The starting design is a nanobody modelled against ribosome maturation factor RimM from Varibaculum. Structures and outcomes here all come from computation, with no assay behind them.

Target sequence: MNLGEKMDLVKVGQVGPARGLKGEVLVRPFTDYPAERFQAGATLTTAAGEEWTVASYREIKNRCCLTFSHITTREGAEDIRGTELFAPETSREDEYSPMQLEGLTVSSAEGETLGECTGLEIGGFQDRLQVTTAAGQLVEVPFVKALVTGIDLENGVITVDAPAGLF

Starting nanobody: QVQLQESGGGLVQPGGSLRLSCAASGRSFSIIQASWFRQAPGKEREFVAVAKWSDGRTFYADSVQGRFTVSRDDAKNTVYLQMNSLKPEDTAVYYCAIILDMPRRGERLYWGQGTQVTVSS

Predicted complex (target, then binder):
């Protein structure tokens, strides 16, 4: 693990009680996208800089249940209780909520008004910015930094660099 | 955007003192936790100390209890590790790890680059 790497690691979870005998733990999520962040194969980083690989993920009654590849016993699962889990920020979904974005003007990179943000649709792998045009058409833009290039909450403007023909 | 600047390391004789500093650059955050870890050549990284200002608790490894003190200066966005009565066994690269609470952006973890502390005659 490369200590001192300048990477934005955001808290996505905290390990809770052990479940069962095979190393499963409940995890309290601190992300709106637990299925993406906790999917099997994901790498989560501890405050001590250890990188843990998620071996399995499942949801039970609004609870996130994970195993890690290096933890296979109940005793191991109990030993990691309380561990805070971090992951790199790879998109904008952890920076903004739908309430912050609804009602903002959506403009092109050239300054043309494209419409109004009417929502943010949460997807399992990709969120979509919902833009309603002046003509009443709903256009969905993938909510990623490459396409949603600016968000100015103070002036109420979202800037989009959309592919030709999307609007 | 946030960068950590570590300082205060160096060479010191047994029984001496050093103060390590870890300064967070930037604005619009609160420091809610600072941890110190160290790694000697050929050894695994070990926990040294943590201060959790969200609940007011501080914990130290047994090997440094009573000799090391974690503190912060909120006006300077800087955390400190005061190291007294240093022993050769304290020789290591020391790392700070800081958790920042950024309103609406969550809790974010940053590590310093490490600073060498060498305790020898």
């Amino acid at each position: 693990m490369n200590l001192g790497e300048k990477m934005d690691l955001v808290k996505v979870g905290q390990v809770g009680p052990a479940r069962g005998l095979k190393g499963e733990v409940l995890v309290r999520p601190f992300t709106d996208y637990p299925a993406e962040r906790f999917q099997a194969g994901a790498t989560l980083t501890t405050a001590a800089g250890e990188e843990w690989t998620v071996a399995s993920y499942r949801e039970i009654k609004n609870r996130c249940c994970l195993t890690f590849s290096h933890i296979t016993t109940r005793e191991g699962a109990e030993d990691i209780r309380g561990t805070e889990l971090f992951a790199p920020e790879t998109s904008r979904e952890d920076e903004y909520s739908p309430m912050q974005l609804e009602g903002l003007t959506v403009s092109s990179a050239e300054g043309e008004t494209l419409g109004e943000c009417t929502g943010l649709e949460i997807g399992g792998f990709q969120d979509r910015l919902q833009v309603t045009t002046a003509a009443g058409q709903l256009v969905e833009v993938p909510f990623v930094k490459a396409l949603v290039t600016g968000i100015d909450l103070e002036n109420g403007v979202i800037t989009v660099d959309a592919p030709a023909g999307l609007f | 955007q946030v960068q950590l600047q570590e300082s205060g390391g160096g060479l010191v004789q047994p029984g001496g003192s050093l103060r390590l500093s870890c300064a967070a650059s930037g604005r619009s955050f609160s420091i809610i936790q600072a941890s110190w870890f160290r790694q000697a050549p050929g050894k695994e990284r070990e926990f040294v100390a943590v201060a959790k200002w969200s609940d007011g608790r501080t914990f130290y490894a047994d090997s440094v209890q009573g000799r090391f003190t974690v503190s912060r200066d909120d006006a300077k966005n800087t955390v400190y590790l005061q190291m007294n009565s240093l022993k050769p066994e304290d020789t290591a690269v020391y790392y700070c790890a800081i958790i920042l609470d950024m309103p609406r952006r969550g809790e974010r973890l940053y590590w310093g680059q490490g600073t060498q502390v060498t305790v020898s005659s």

Numbering runs sequentially along each chain and follows no antibody scheme. The nanobody lays the end of CDR3 alongside a target strand, with backbone hydrogen bonds from its E107 to target K11 and from its L109 to target L9. Between them, binder R108 rests on target V10 and forms a salt bridge with E89. Elsewhere in CDR3, I99 contacts target F86, R105 pairs with target E95, and Y110 hydrogen bonds to target D8. The framework also takes part, with F37, R45 and W111 meeting the target around A47 to G49 and near its N-terminus. This design is the initial baseline, and every substitution is made in the nanobody.

I99A shortens the CDR3 isoleucine that lies against target F86. The mutant underperforms the baseline in silico by a wide margin and is dropped. It has no reliable pose, so its contacts cannot be read. A plausible explanation is that alanine's methyl group is too small to replace the hydrophobic contact that isoleucine makes with the aromatic ring.

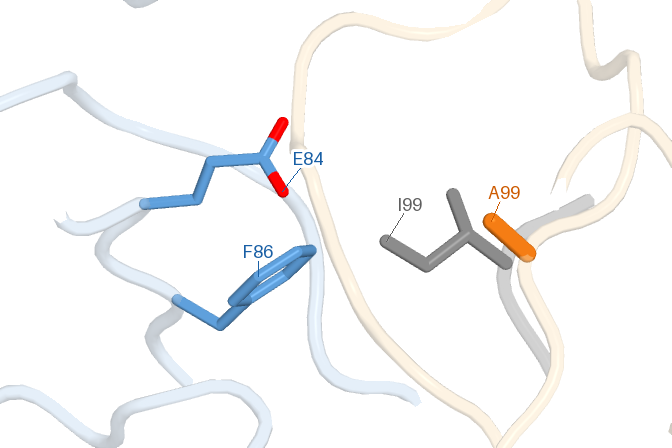
I99A overlaid on the baseline pose near target E84 and F86, with the old side chain in gray, the new one in orange and target residues in blue. These views use one predicted model apiece and draw its polar contacts as dashes; the text goes by what most predictions agree on, which may be fewer bonds.

S54G removes the side chain of a CDR2 serine that has no consistent contact with the target. The result is a predicted loss, and serine stays. Glycine makes no consistent contact either, but the nanobody sits differently. The contacts do not explain the loss, although glycine may make the loop more flexible.

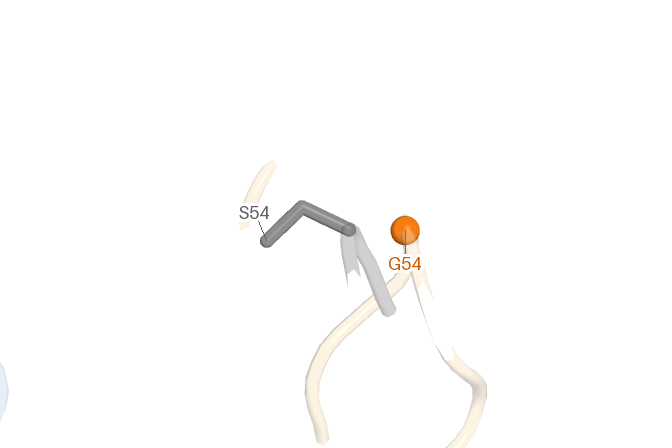
S54G, with the earlier binder overlaid on the mutant pose and no target residue near enough to draw.

R108N replaces the CDR3 arginine that lies across target V10 and pairs with E89. The substitution is predicted to destabilize the complex severely and is not kept. No dependable pose emerges. Asparagine is short, polar and neutral, so it probably offers neither the nonpolar cover that arginine's long stem gives V10 nor the charge that attracts E89.

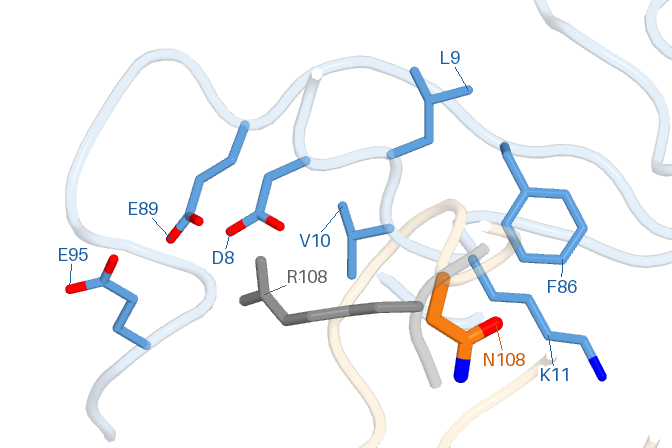
R108N overlaid on the baseline pose, among target D8, L9, V10, K11, F86, E89 and E95.

L100V alters a CDR3 leucine that makes no lasting contact with the target. This mutant outperforms in silico and becomes the baseline. V100 also stays out of the interface, while framework F37 picks up a contact with target A47. The benefit looks indirect. Valine is β-branched and favors an extended backbone, which may help set the shape of CDR3, but the contacts do not establish this.

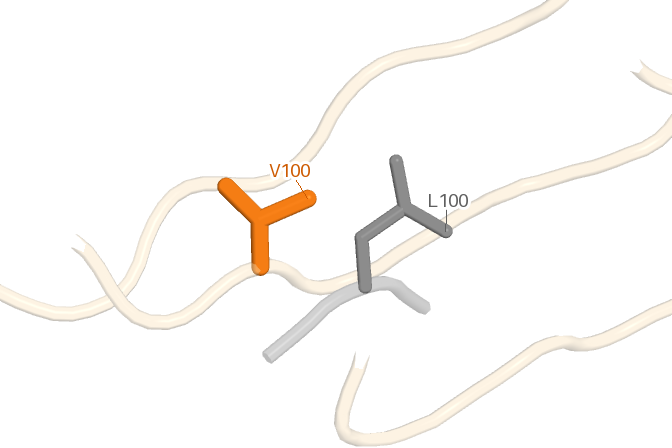
L100V, with no target residue close enough to be shown.

L109V trims the CDR3 leucine that hydrogen bonds through its backbone to target L9 and presses its side chain against L9, A47 and F86. The prediction is essentially unchanged, so leucine remains. Valine keeps the backbone bond and the contacts with L9 and F86, but no longer reaches A47. Binder W111 leaves target A48, meets L9 and T45, and hydrogen bonds to the backbone of A47. The site appears to tolerate a smaller aliphatic residue, perhaps because the tryptophan makes up the difference.

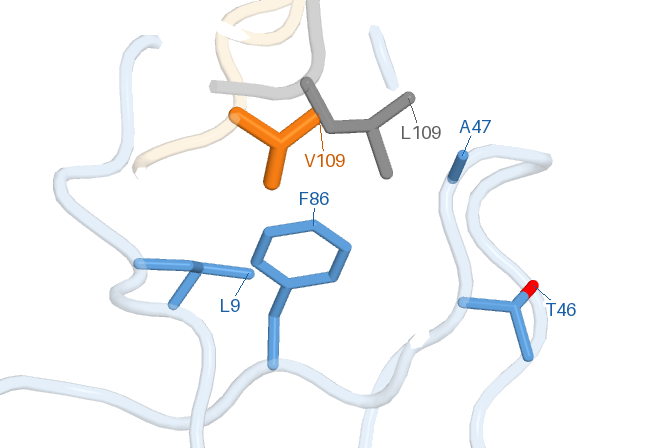
L109V beside target L9, T46, A47 and F86.

I99Y puts a large aromatic side chain in place of the isoleucine touching target F86. A large predicted loss follows, and the baseline stands. The mutant cannot be placed on the target with confidence. Since alanine also fares poorly here, the likely requirement is a fit in size and shape: alanine leaves a gap, while tyrosine's rigid ring and hydroxyl may not be accommodated.

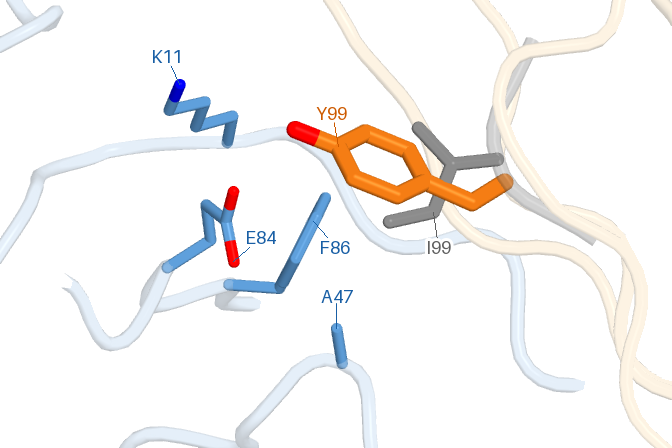
I99Y with target K11, A47, E84 and F86.

E107K reverses a charge in CDR3. The glutamate lies against target K11, holding it by both a backbone hydrogen bond and a salt bridge, and also sits near the like charge of target E84. In silico the mutant underperforms badly and is discarded. It yields no trustworthy pose. Lysine could in principle suit E84, but it would put a positive charge directly beside K11, and that repulsion probably disrupts the strand pairing.

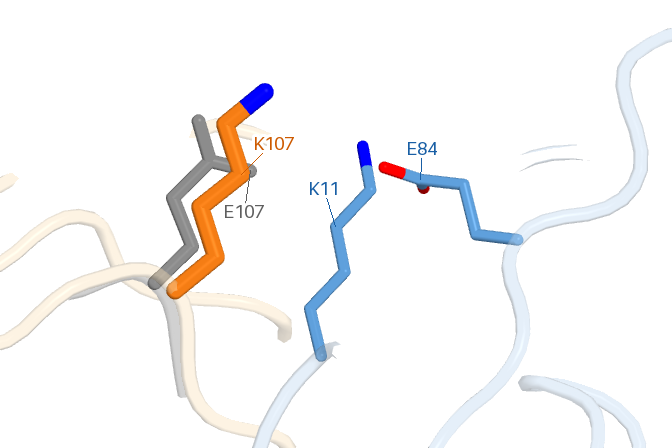
E107K with target K11 and E84.

R108F exchanges the arginine on target V10, along with its salt bridge to E89, for an aromatic ring. The substitution is predicted to stabilize the complex and is carried forward. Phenylalanine contacts target D8, V10 and E89, so the charge at this position is dispensable. Read alongside R108N, this suggests that what counts is a broad nonpolar surface over V10, which a flat ring supplies better than arginine's flexible stem.

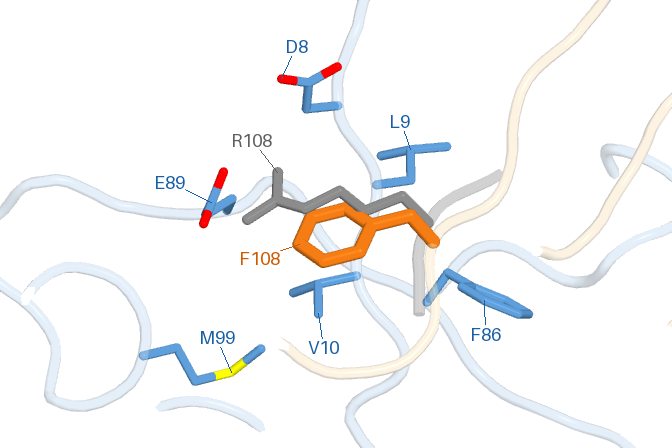
R108F among target D8, L9, V10, F86, E89 and M99.

R105Y replaces another CDR3 arginine, which in the current baseline forms a salt bridge with target E89. The mutant underperforms in silico, and arginine is retained. The pose moves, with tyrosine lying against target P98, M99 and E102 and hydrogen bonding to E102, while binder M102 also reaches target M99. These new contacts apparently do not repay the lost charge pair. With position 108 now neutral, R105 may matter more as a partner for E89.

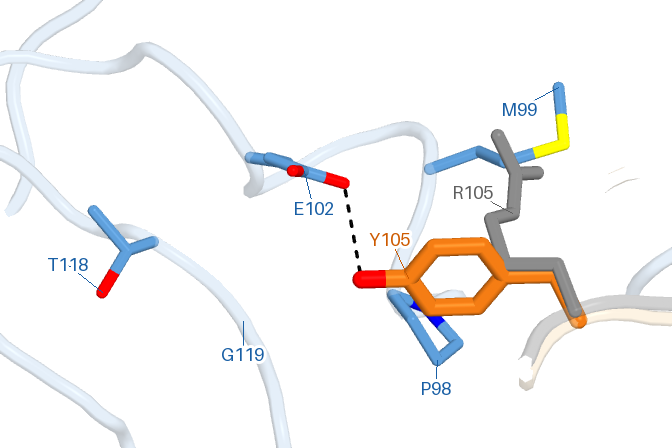
R105Y, with the earlier binder overlaid on the mutant pose, near target P98, M99, E102, T118 and G119.

E107D shortens the glutamate that pairs with target K11 and sits close to E84, while keeping its negative charge. The outcome is neutral in silico, and the baseline keeps glutamate. Aspartate preserves the backbone hydrogen bond and still lies against K11, but both the salt bridge and the close approach to E84 disappear. Losing an attraction and a repulsion together may roughly cancel out. Either acid therefore seems to serve where lysine does not, and the salt bridge itself looks optional.

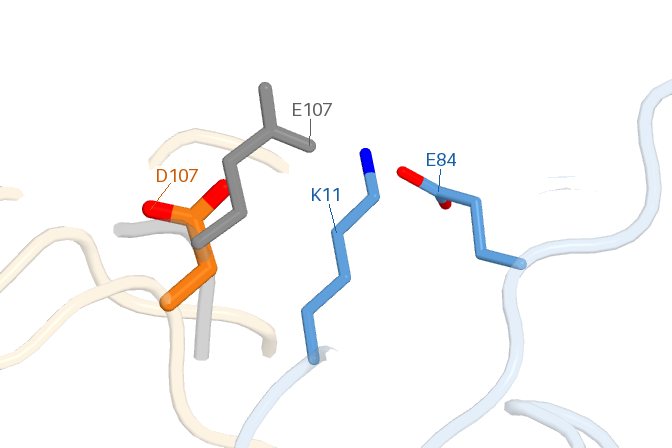
E107D with target K11 and E84.

Q33K adds a positive charge in CDR1, where glutamine only grazes target A47 and E84. This brings a predicted gain, and the mutant takes over as the baseline. Lysine forms a salt bridge with E84, turning a marginal contact into a complementary one. It may also ease the repulsion between target E84 and binder E107 by placing an opposite charge nearby.

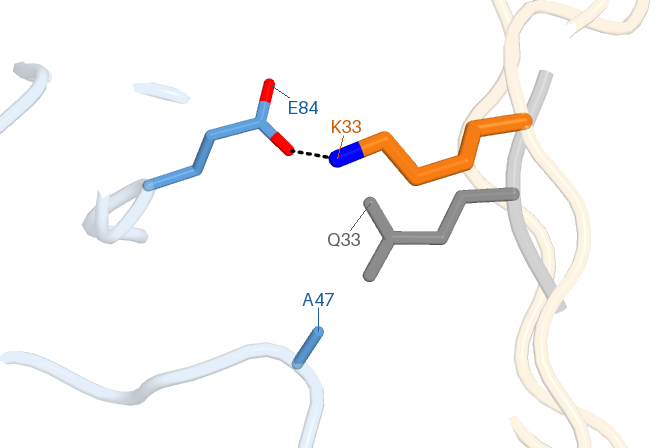
Q33K with target A47 and E84.

G106T introduces a side chain at a CDR3 glycine that just brushes target V10. The complex is predicted to be strongly destabilized, so glycine stays. Threonine does make contact with V10, but the pose shifts and the neighbors lose their hold: binder R105 parts from target E89, F108 from L9, and Y110 loses its hydrogen bond to D8. Glycine probably permits a backbone shape or a close approach that a β-branched residue cannot.

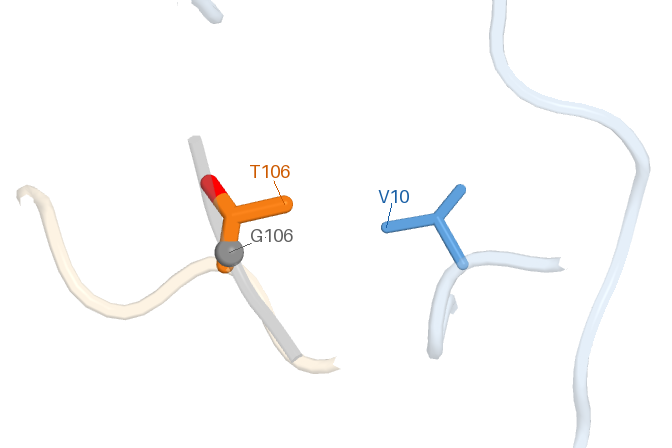
G106T near target V10, with the earlier binder overlaid on the mutant pose.

I99A now comes up on a baseline carrying L100V, R108F and Q33K, where the isoleucine still rests on target F86. The mutant underperforms in silico and is set aside, though the loss is smaller than it was on the starting design. This time a pose is retained, and alanine has no stable target contact in it. Framework Y95 and W111 gain contacts with target L3, apparently without compensating. The improved interface may buffer the substitution, but covering F86 still seems to matter.

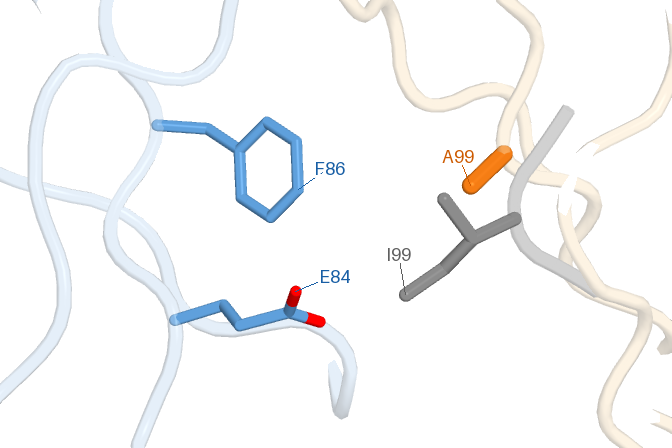
I99A with target E84 and F86.

F108V reduces the ring that now spans target D8, L9, V10 and E89 to a small branched side chain. The outcome is a predicted loss, and phenylalanine is kept. Valine only skims D8, L9, V10 and F86, and the nanobody shifts. Binder W111 returns to target A48, giving up L9, T45 and its hydrogen bond to A47. Hydrophobic character alone is evidently insufficient at position 108, and the side chain probably needs the size to spread over this patch.

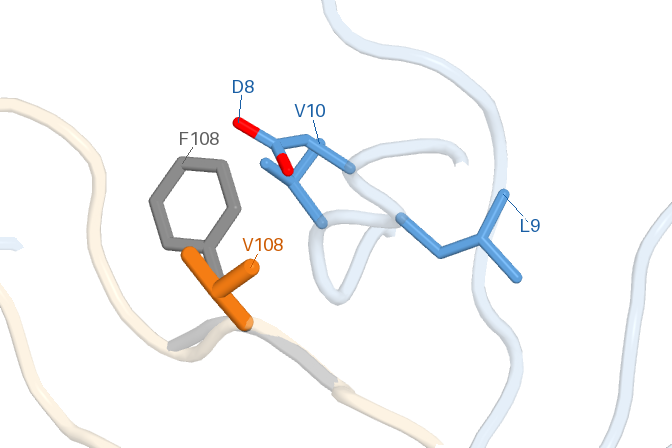
F108V near target D8, L9 and V10, with the earlier binder overlaid on the mutant pose.

R105L puts an aliphatic residue in place of the arginine that pairs with target E89 and, in this baseline, also touches L153. It is predicted to destabilize the complex and is not adopted. Leucine makes only glancing contact with target V10 and P98. Both tyrosine and leucine give up the salt bridge and both underperform, which points to a preference for a long, positively charged side chain here.

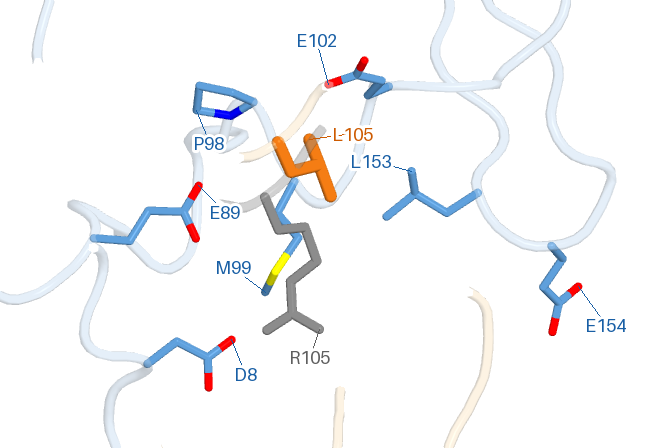
R105L among target D8, E89, P98, M99, E102, L153 and E154.

A97V enlarges an alanine at the base of CDR3 that lightly touches target A47. The prediction shows no clear change, so alanine remains. Valine's contact with A47 is just as faint, while binder W111 trades target L9 and T45 for A48. The added bulk seems to rearrange the local contacts without improving them.

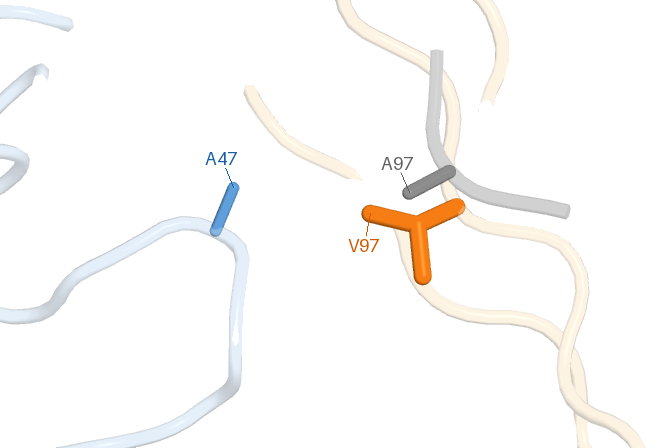
A97V beside target A47.

The best design carries Q33K, L100V and R108F. It outperforms the starting nanobody in silico by a wide margin, and its interface is predicted with moderate confidence.

Final nanobody: QVQLQESGGGLVQPGGSLRLSCAASGRSFSIIKASWFRQAPGKEREFVAVAKWSDGRTFYADSVQGRFTVSRDDAKNTVYLQMNSLKPEDTAVYYCAIIVDMPRRGEFLYWGQGTQVTVSS

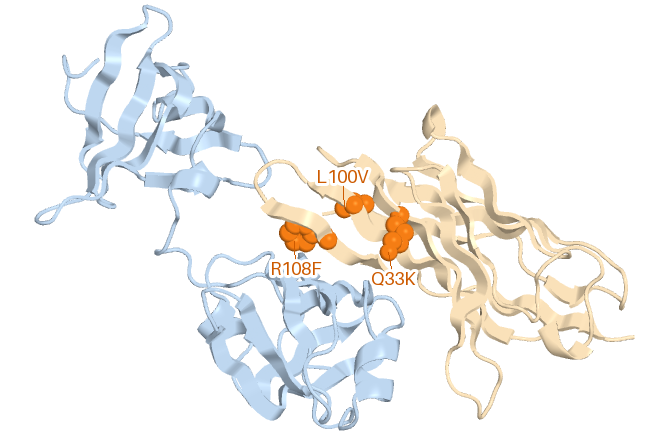
The whole final complex, with the target in pale blue, the binder in pale orange and the side chains that differ from the start as orange spheres.

Against RimM, the predictions favor a CDR3 that runs alongside the target's L9 to K11 strand, held by backbone hydrogen bonds from binder positions 107 and 109. They favor a broad aromatic side chain at 108 over target V10, and medium aliphatic residues against target F86: isoleucine at 99, and leucine or valine at 109. Around this core, the preferred charges complement the target, with lysine at 33 for E84, arginine at 105 for E89, and either acid at 107 beside K11. Binder Y110, W111 and F37 complete the modelled interface at target D8 and around A47, although none is varied here. Glycine at 106, valine at 100 and serine at 54 are preferred despite having little or no target contact, possibly for their effect on loop shape.

The predictions argue against a much smaller or bulkier residue at 99, a small side chain at 108, a positive charge at 107, a neutral replacement at 105 and a branched side chain at 106. New contacts do not help in these models when they come at the cost of the existing pose.